A nanobody against ribosome-binding factor A

Target, ribosome-binding factor A from a Chloroflexota bacterium: MTRRTKQVGALIQKVIAEIVQKKIKNPFLSDYLISITDVDISKDFSSAKIYISYVPHDDEEEKIIDTLQKSEGFFRKELSNEIRLKKIPKLNFILDKTNFNVAKIEKLIKELPNNSESL

Starting nanobody: QVQLQESGGGLVQAGGSLRLSCAASGSLSSKYIIDWDRQAPGKQRELVATIGRRGKQRYADSVKGRFTISRDNAKNTVYLQMNSLKPEDTAVYYCNAIPQKSFNGFEHYWGQGTQVTVSS

The predicted pose of the binder on its target:
Amino acid sequence: MTRRTKQVGALIQKVIAEIVQKKIKNPFLSDYLISITDVDISKDFSSAKIYISYVPHDDEEEKIIDTLQKSEGFFRKELSNEIRLKKIPKLNFILDKTNFNVAKIEKLIKELPNNSESL
Amino acid sequence: QVQLQESGGGLVQAGGSLRLSCAASGSLSSKYIIDWDRQAPGKQRELVATIGRRGKQRYADSVKGRFTISRDNAKNTVYLQMNSLKPEDTAVYYCNAIPQKSFNGFEHYWGQGTQVTVSS
């Protein structure tokens, strides 16, 4: 991993997050809040894994990932407008299941005294 | 910033109905996901119903067909209509709101809870 791949990965993460929040008009996706939790770009910049989480949790995870993946062309076009790269990587959207632990930690904090959520 | 307060809980006989309200300070715009959760004594908090940013309603299997979630943005209020209540619905009911964030997880704003007790 190079300094450049780390910098480009972080930039892609920021841009994709902004696109998801501000530019997605898909009626199905727009009902959710979607977060980009990590981006893993290949050394040659040919591909990038885009890790996502979403709320509310329901049985639609496959449809969410499939819909994002079918929108790859839109995401790549928006990336090309925002980032100067020789080639825009192929995007592979992947559900990030590690965020289950964050939700569990938030529930534990609720049980502590002086937490406004416990009132 | 959103502050939430639940109301409408109480004691009701099995088969009865209650309507919970969640009044919010600030805007309950389409930028928020709104949930109703419940916690029975000795059990973990569980999701009961959610209403998405565009108003899509989702329910736990245990309450489908009996409970209806709705949102009135003009009144900054979310409702949970609970029909055909059962003793197993006895719990403290909480509303919570999840605002949009850039890319650093999700933050929940919780109400204080309202007790629902269903007697047989």

The site centres on target strand residues Leu33 to Thr37 and Ser53 to Val55, bordered by helices and loops carrying Asp31, Tyr32, Pro56, Asp58 and Glu60. Numbering runs sequentially along each chain, and every substitution is in the binder. All structures and binding outcomes here are computed predictions, with none measured experimentally.

The starting nanobody, our first working design, has no reliably modelled pose, so its contacts are unknown.

Q: In which direction do proline in place of Arg53 (CDR2) and aspartate in place of Ser102 (CDR3) push predicted binding?

A: Downward. The pose remains uncertain, so contacts offer no explanation.

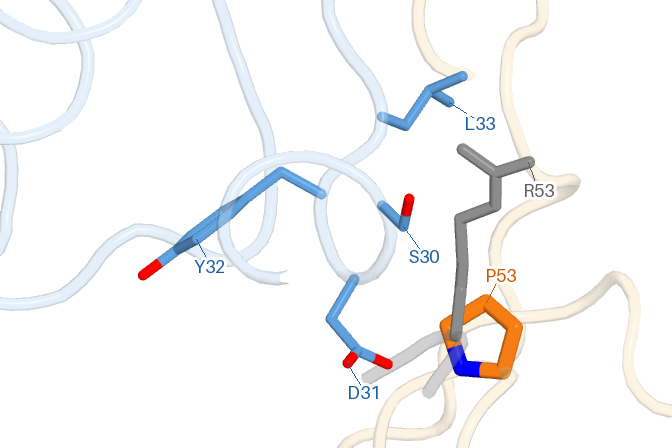
Position 53, with the old arginine gray, the new proline orange and target Ser30 to Leu33 blue. Each close-up shows one of several predicted models, with close polar atoms joined by dashes; the text follows the consensus of the predictions, so the two can differ.

Q: Would leucine in place of Lys31 (CDR1) and valine in place of Phe106 (CDR3) improve predicted binding?

A: No, a setback. Without a dependable pose, neither substitution can be singled out.

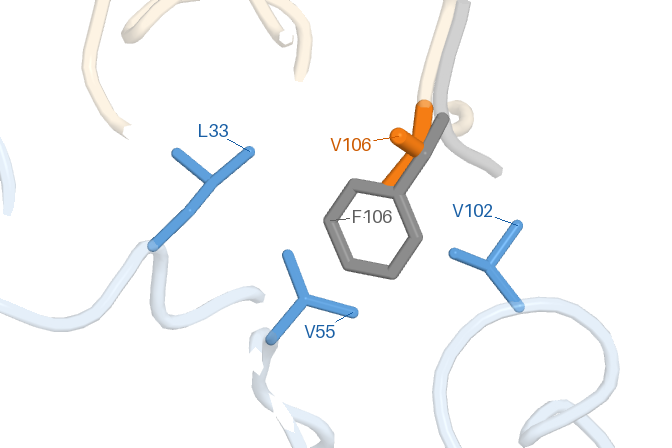
Valine in place of Phe106 with target Leu33, Val55 and Val102, the old binder overlaid on the new pose.

Q: Weaker or stronger in the model: the binder with leucine in place of Thr50 (CDR2)?

A: Weaker. Leucine is larger and lacks the hydroxyl, but no trustworthy pose shows whether that matters.

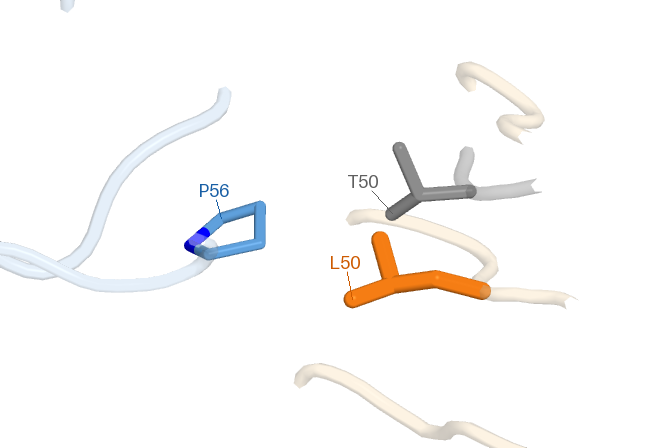
Leucine in place of Thr50, with target Pro56.

Q: How does histidine in place of Arg58 (CDR2) alter predicted recognition of the target?

A: Recognition worsens. The pose stays unresolved, though losing positive charge might hurt at a site with acidic loops.

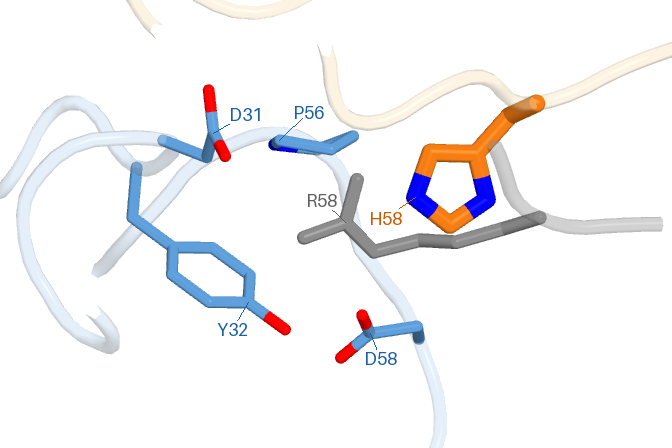
Histidine in place of Arg58, with target Asp31, Tyr32, Pro56 and Asp58.

Q: Is the target predicted to be held more firmly with leucine in place of Ile33 (CDR1), methionine in place of Gly55 (CDR2) and valine in place of Phe106?

A: No, less firmly, again without a credible pose. Val106 appears in two setbacks, but never alone.

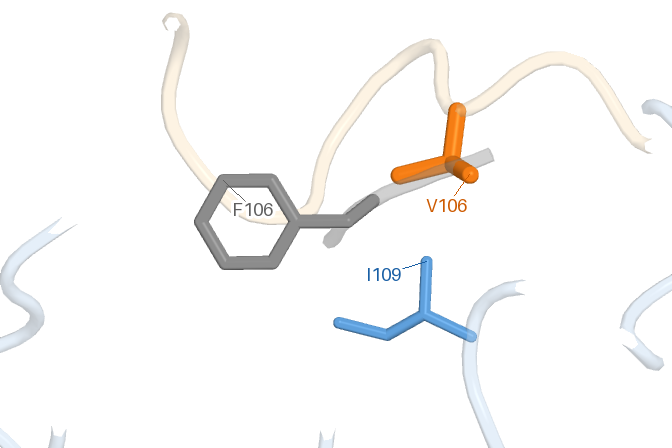
Valine in place of Phe106 with target Ile109, the old binder overlaid on the new pose.

Q: In the model, do valine in place of Ile33 and arginine in place of Lys56 (CDR2) tighten or loosen the complex?

A: They tighten it greatly, and this becomes the working design. A well-defined pose emerges, with Val33 against target Leu33, Val55 and Pro56. Arg56 forms salt bridges with target Asp58 and Glu60 and hydrogen bonds to target Tyr32 and, through its backbone, Asp31. Arginine's broad charged head may bridge these residues better than lysine, and the smaller valine may fit more snugly, but their contributions cannot be separated.

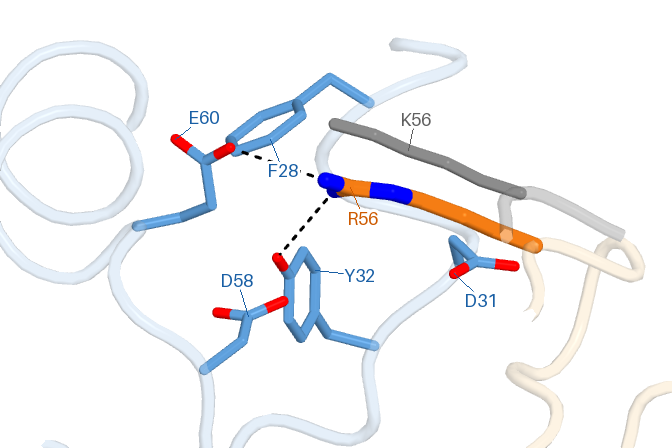
Arginine in place of Lys56, with target Asp31, Tyr32, Asp58 and Glu60.

Q: Besides Arg56's contacts, Arg58 pairs with target Asp31 and Asp58, and Phe106 lies across the target's strands. Which way do aspartate in place of Arg56, methionine in place of Arg58 and tyrosine in place of Phe106 push predicted binding?

A: Steeply downward, and the pose becomes unreliable. Removing two positive charges and adding a negative one beside target carboxylates is the likely cause, though tyrosine may contribute.

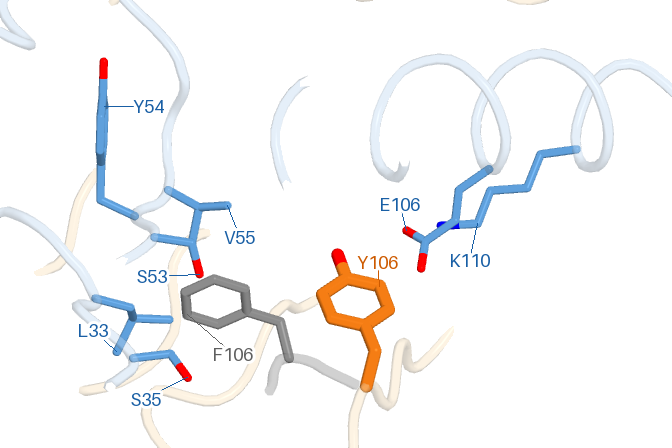
Tyrosine in place of Phe106, overlaid on the earlier pose, with target Leu33, Ser35 and Ser53 to Val55.

Q: Glu107 (CDR3) makes no lasting target contact. Would leucine in place of Glu107 improve the modelled complex?

A: No, a setback. Leucine only grazes target Ser118 and Leu119, while the pose shifts and binder Gly105 loses its backbone hydrogen bond to target Ser35. The cost seems indirect.

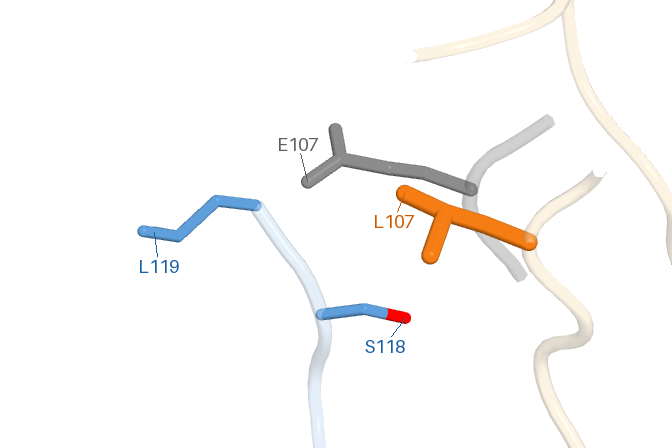
Leucine in place of Glu107, with target Ser118 and Leu119.

Q: Binder Arg54 (CDR2) hydrogen bonds to target Ser30, and the backbones of Arg54, Gly55 and Arg56 bond to target Asp31. Is predicted binding weaker or stronger with isoleucine in place of Arg54, glutamine in place of Gly55 and tyrosine in place of Arg56?

A: Much weaker, with no dependable pose left. Tyrosine cannot make Arg56's salt bridges, and the combined changes may distort the turn around target Asp31.

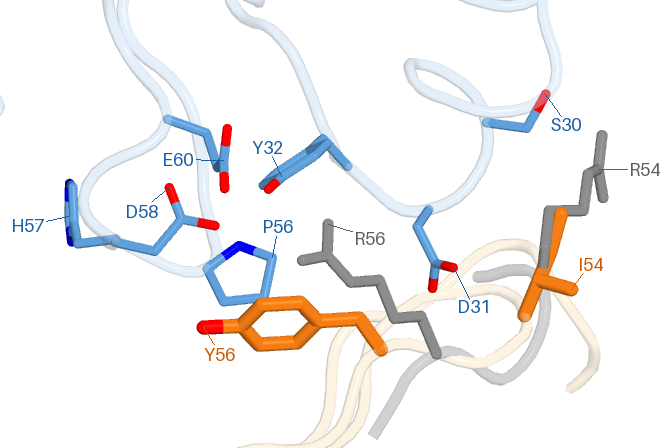
Tyrosine in place of Arg56 and isoleucine in place of Arg54, with target Ser30 to Tyr32, Asp58 and Glu60.

Q: Phe103 (CDR3) rests against target Gln13 and Lys14. How does tyrosine in place of Phe103 alter predicted recognition?

A: It is about unchanged, and Phe103 stays. Tyrosine meets target Ala17 instead, apparently trading one patch of helix for another.

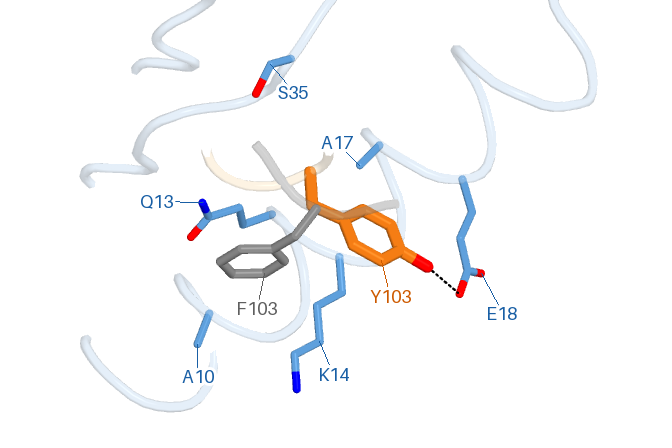
Tyrosine in place of Phe103, with target Gln13, Lys14 and Ala17.

Q: Arg54 contacts target Ser30 and Asp31, Gln100 (CDR3) contacts target Gln21 and Leu33, and Glu107 has no steady partner. Is the modelled hold firmer with threonine in place of Arg54, methionine in place of Gln100 and leucine in place of Glu107?

A: Yes, firmer, and all three enter the working design. Thr54 trades the hydrogen bond to target Ser30 for another to Asp31. Met100 keeps glutamine's neighbours, perhaps suiting target Leu33 better, and Leu107 finds no steady partner. The pose shifts: binder Asn104 gains hydrogen bonds to target Ser35 and the Ile36 backbone, while binder Ile98 leaves target Leu33. Since Leu107 alone was a setback, the gain probably involves one or both of the others.

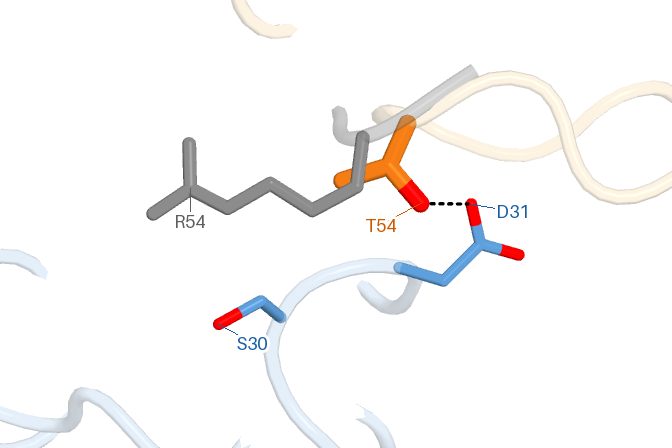
Threonine in place of Arg54, with target Ser30 and Asp31.

Q: Thr54 bonds to target Asp31, Arg58 pairs with target Asp31 and Asp58, and His108 (CDR3) touches target Glu106. Do serine in place of Thr54, glutamate in place of Arg58 and glutamate in place of His108 tighten or loosen the modelled complex?

A: They loosen it greatly, leaving the pose uncertain. Both glutamates would face acidic target residues, so repulsion is plausible, though no substitution is isolated.

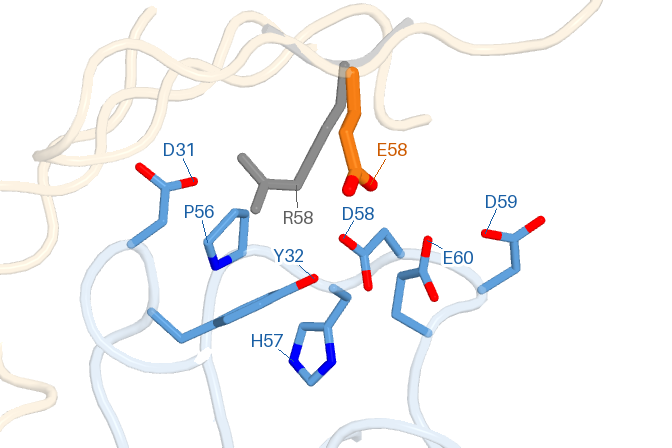
Glutamate in place of Arg58, overlaid on the earlier pose, with target Asp31 and Asp58 to Glu60.

Q: Pro99 (CDR3) only brushes target Leu33. In which direction does arginine in place of Pro99 push predicted binding?

A: Upward, and Arg99 joins the working design. It too only brushes target Leu33, but binder Ile98 regains that residue and Met100 reaches target Ile34 and Ser35. Meanwhile Arg56 loses its salt bridge to target Asp58, and Asn104 leaves target Ile36. Removing proline's backbone constraint may let CDR3 settle better against the strand.

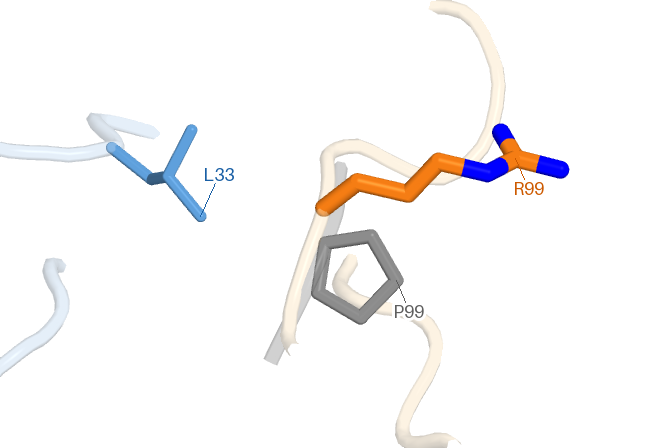
Arginine in place of Pro99, with target Leu33.

Q: Arg53 bonds to target Ser30 and Asp31 and lies along target Tyr32 and Leu33, Thr54 bonds to target Asp31, and Arg99 skims target Leu33. Would phenylalanine in place of Arg53, histidine in place of Thr54 and threonine in place of Arg99 improve predicted binding?

A: No, a large setback. Phe53 retains only a backbone bond to target Asp31, and His54 lacks threonine's extra bond there. Thr99 still skims target Leu33, while Ile98 moves to target Val55. The rings probably suit this polar turn poorly, though the blame cannot be divided.

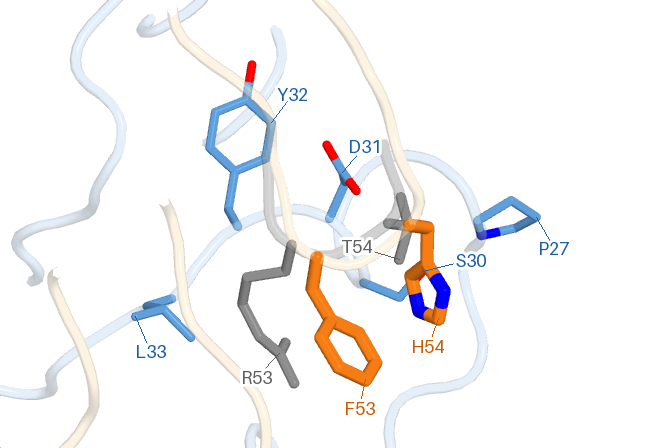
Phenylalanine in place of Arg53 and histidine in place of Thr54, with target Ser30 to Leu33.

Q: Ile98 (CDR3) leans on target Leu33. Weaker or stronger in the model: leucine in place of Ile98?

A: Neither, so Ile98 stays. Leucine lightly touches target Leu33 and Val55, suggesting either hydrophobic shape serves.

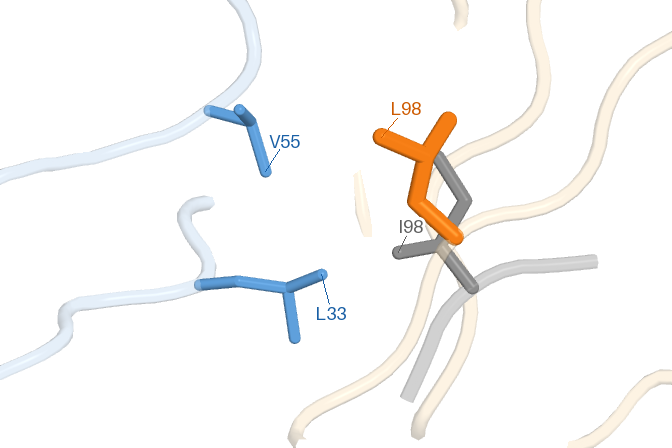
Leucine in place of Ile98, with target Leu33 and Val55.

Q: Gly52 (CDR2) makes faint contact with target Asp31. How does lysine in place of Gly52 alter predicted recognition?

A: Recognition worsens. Lysine gains a salt bridge to target Asp58 and a hydrogen bond to target Tyr32, and binder Arg56 and Arg58 gain salt bridges too. But the pose shifts, and Arg53 and Thr54 lose backbone bonds to target Asp31. That close backbone fit appears to outweigh extra charge pairs.

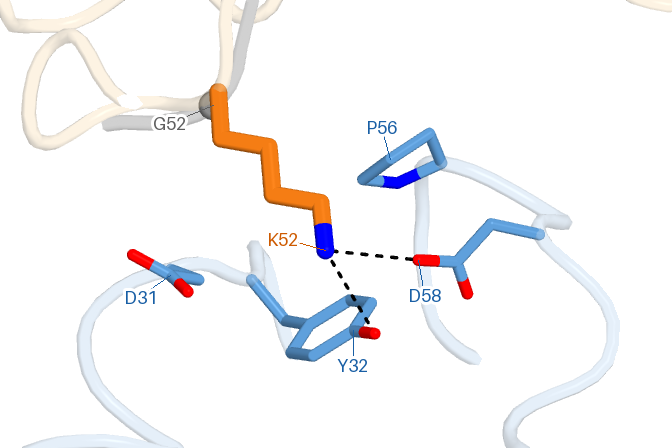
Lysine in place of Gly52, with target Asp31, Tyr32, Pro56 and Asp58.

Q: Arg53 runs along target Ser30 to Leu33, and Phe103 now touches target Lys14 and Ala17. Is the predicted hold firmer with lysine in place of Arg53 and tyrosine in place of Phe103?

A: No, about as firm, and neither is kept. Lys53 drops target Ser30 and Tyr32 but preserves the backbone bonds to target Asp31 and the contact with Leu33, which may be what counts. Tyr103 touches only target Lys14.

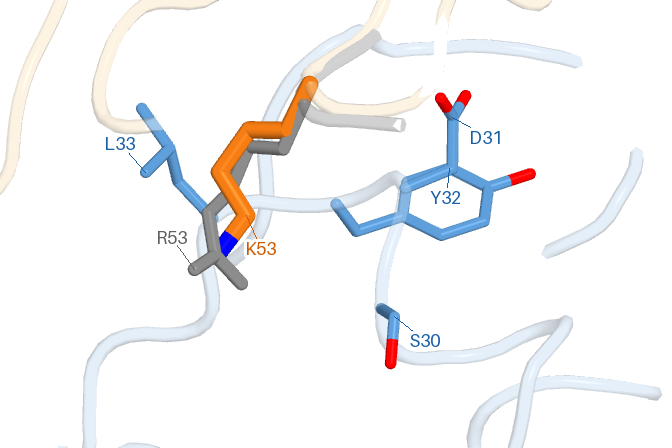
Lysine in place of Arg53, with target Ser30 to Leu33.

Q: Arg58 pairs with target Asp31 and Asp58 and lies against target Tyr32 and Pro56, while His108 grazes target Lys110. Do tryptophan in place of Arg58 and glutamine in place of His108 tighten or loosen the modelled complex?

A: They loosen it greatly. The pose shifts, Trp58 merely rests against target Asp58, and Gln108 has no lasting contact. Arg56 regains its salt bridge to target Asp58, but losing Arg58's probably costs more, although the two substitutions are not separated.

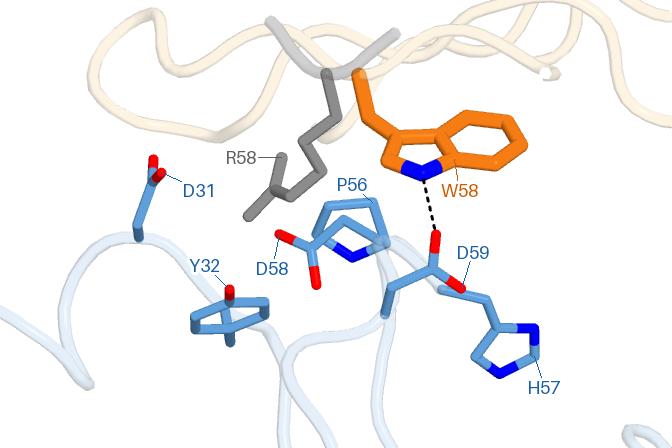
Tryptophan in place of Arg58, with target Asp31, Tyr32, Pro56 and Asp58.

Q: Gly55 bonds to target Asp31 through its backbone. In which direction does arginine in place of Gly55 push predicted binding?

A: It stays about level, and Gly55 remains. The backbone bond survives and the side chain adds no contact, which likely explains the tie.

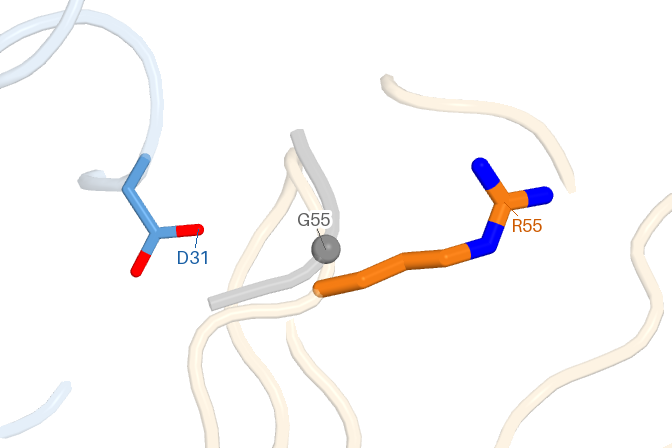
Arginine in place of Gly55, with target Asp31.

The best design overall carries Val33, Thr54, Arg56, Arg99, Met100 and Leu107. It has a confidently modelled interface and is predicted to bind far better than the start.

Final nanobody: QVQLQESGGGLVQAGGSLRLSCAASGSLSSKYVIDWDRQAPGKQRELVATIGRTGRQRYADSVKGRFTISRDNAKNTVYLQMNSLKPEDTAVYYCNAIRMKSFNGFLHYWGQGTQVTVSS

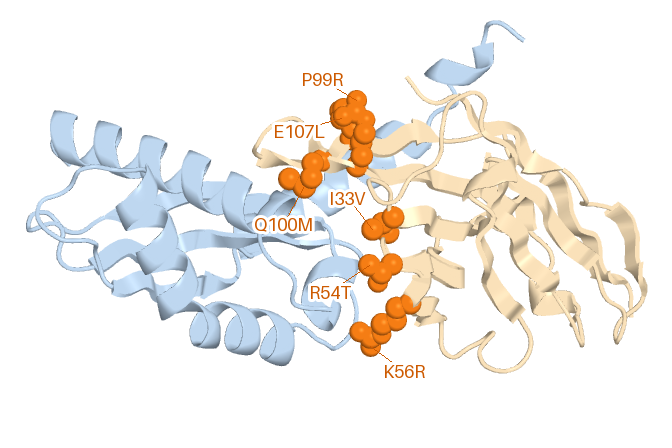
The final complex, with the target pale blue, the binder pale orange and the substituted side chains as orange spheres.

The predictions favor a CDR2 turn whose backbone, from positions 53 to 56, wraps target Asp31. That goes with glycine at 52, arginine or lysine at 53 and threonine at 54, while 55 accepts glycine or arginine. They also favor arginines at 56 and 58, facing target Asp31, Asp58 and Glu60. Every candidate replacing Arg58 fares worse.

Beside this acidic patch, the favored designs cover target Leu33 and the neighbouring strand surface with hydrophobic side chains: Val33, isoleucine or leucine at 98, Met100 and Phe106. Binder Asn104 and Gly105 hydrogen bond to target Ser35, position 103 takes either phenylalanine or tyrosine, and arginine outperforms proline at 99.

The predictions argue against acidic or uncharged residues at 56 and 58 and, less certainly, rings at 53 and 54. Extra positive charge is not favored for its own sake, especially where it disturbs the backbone's hold on target Asp31.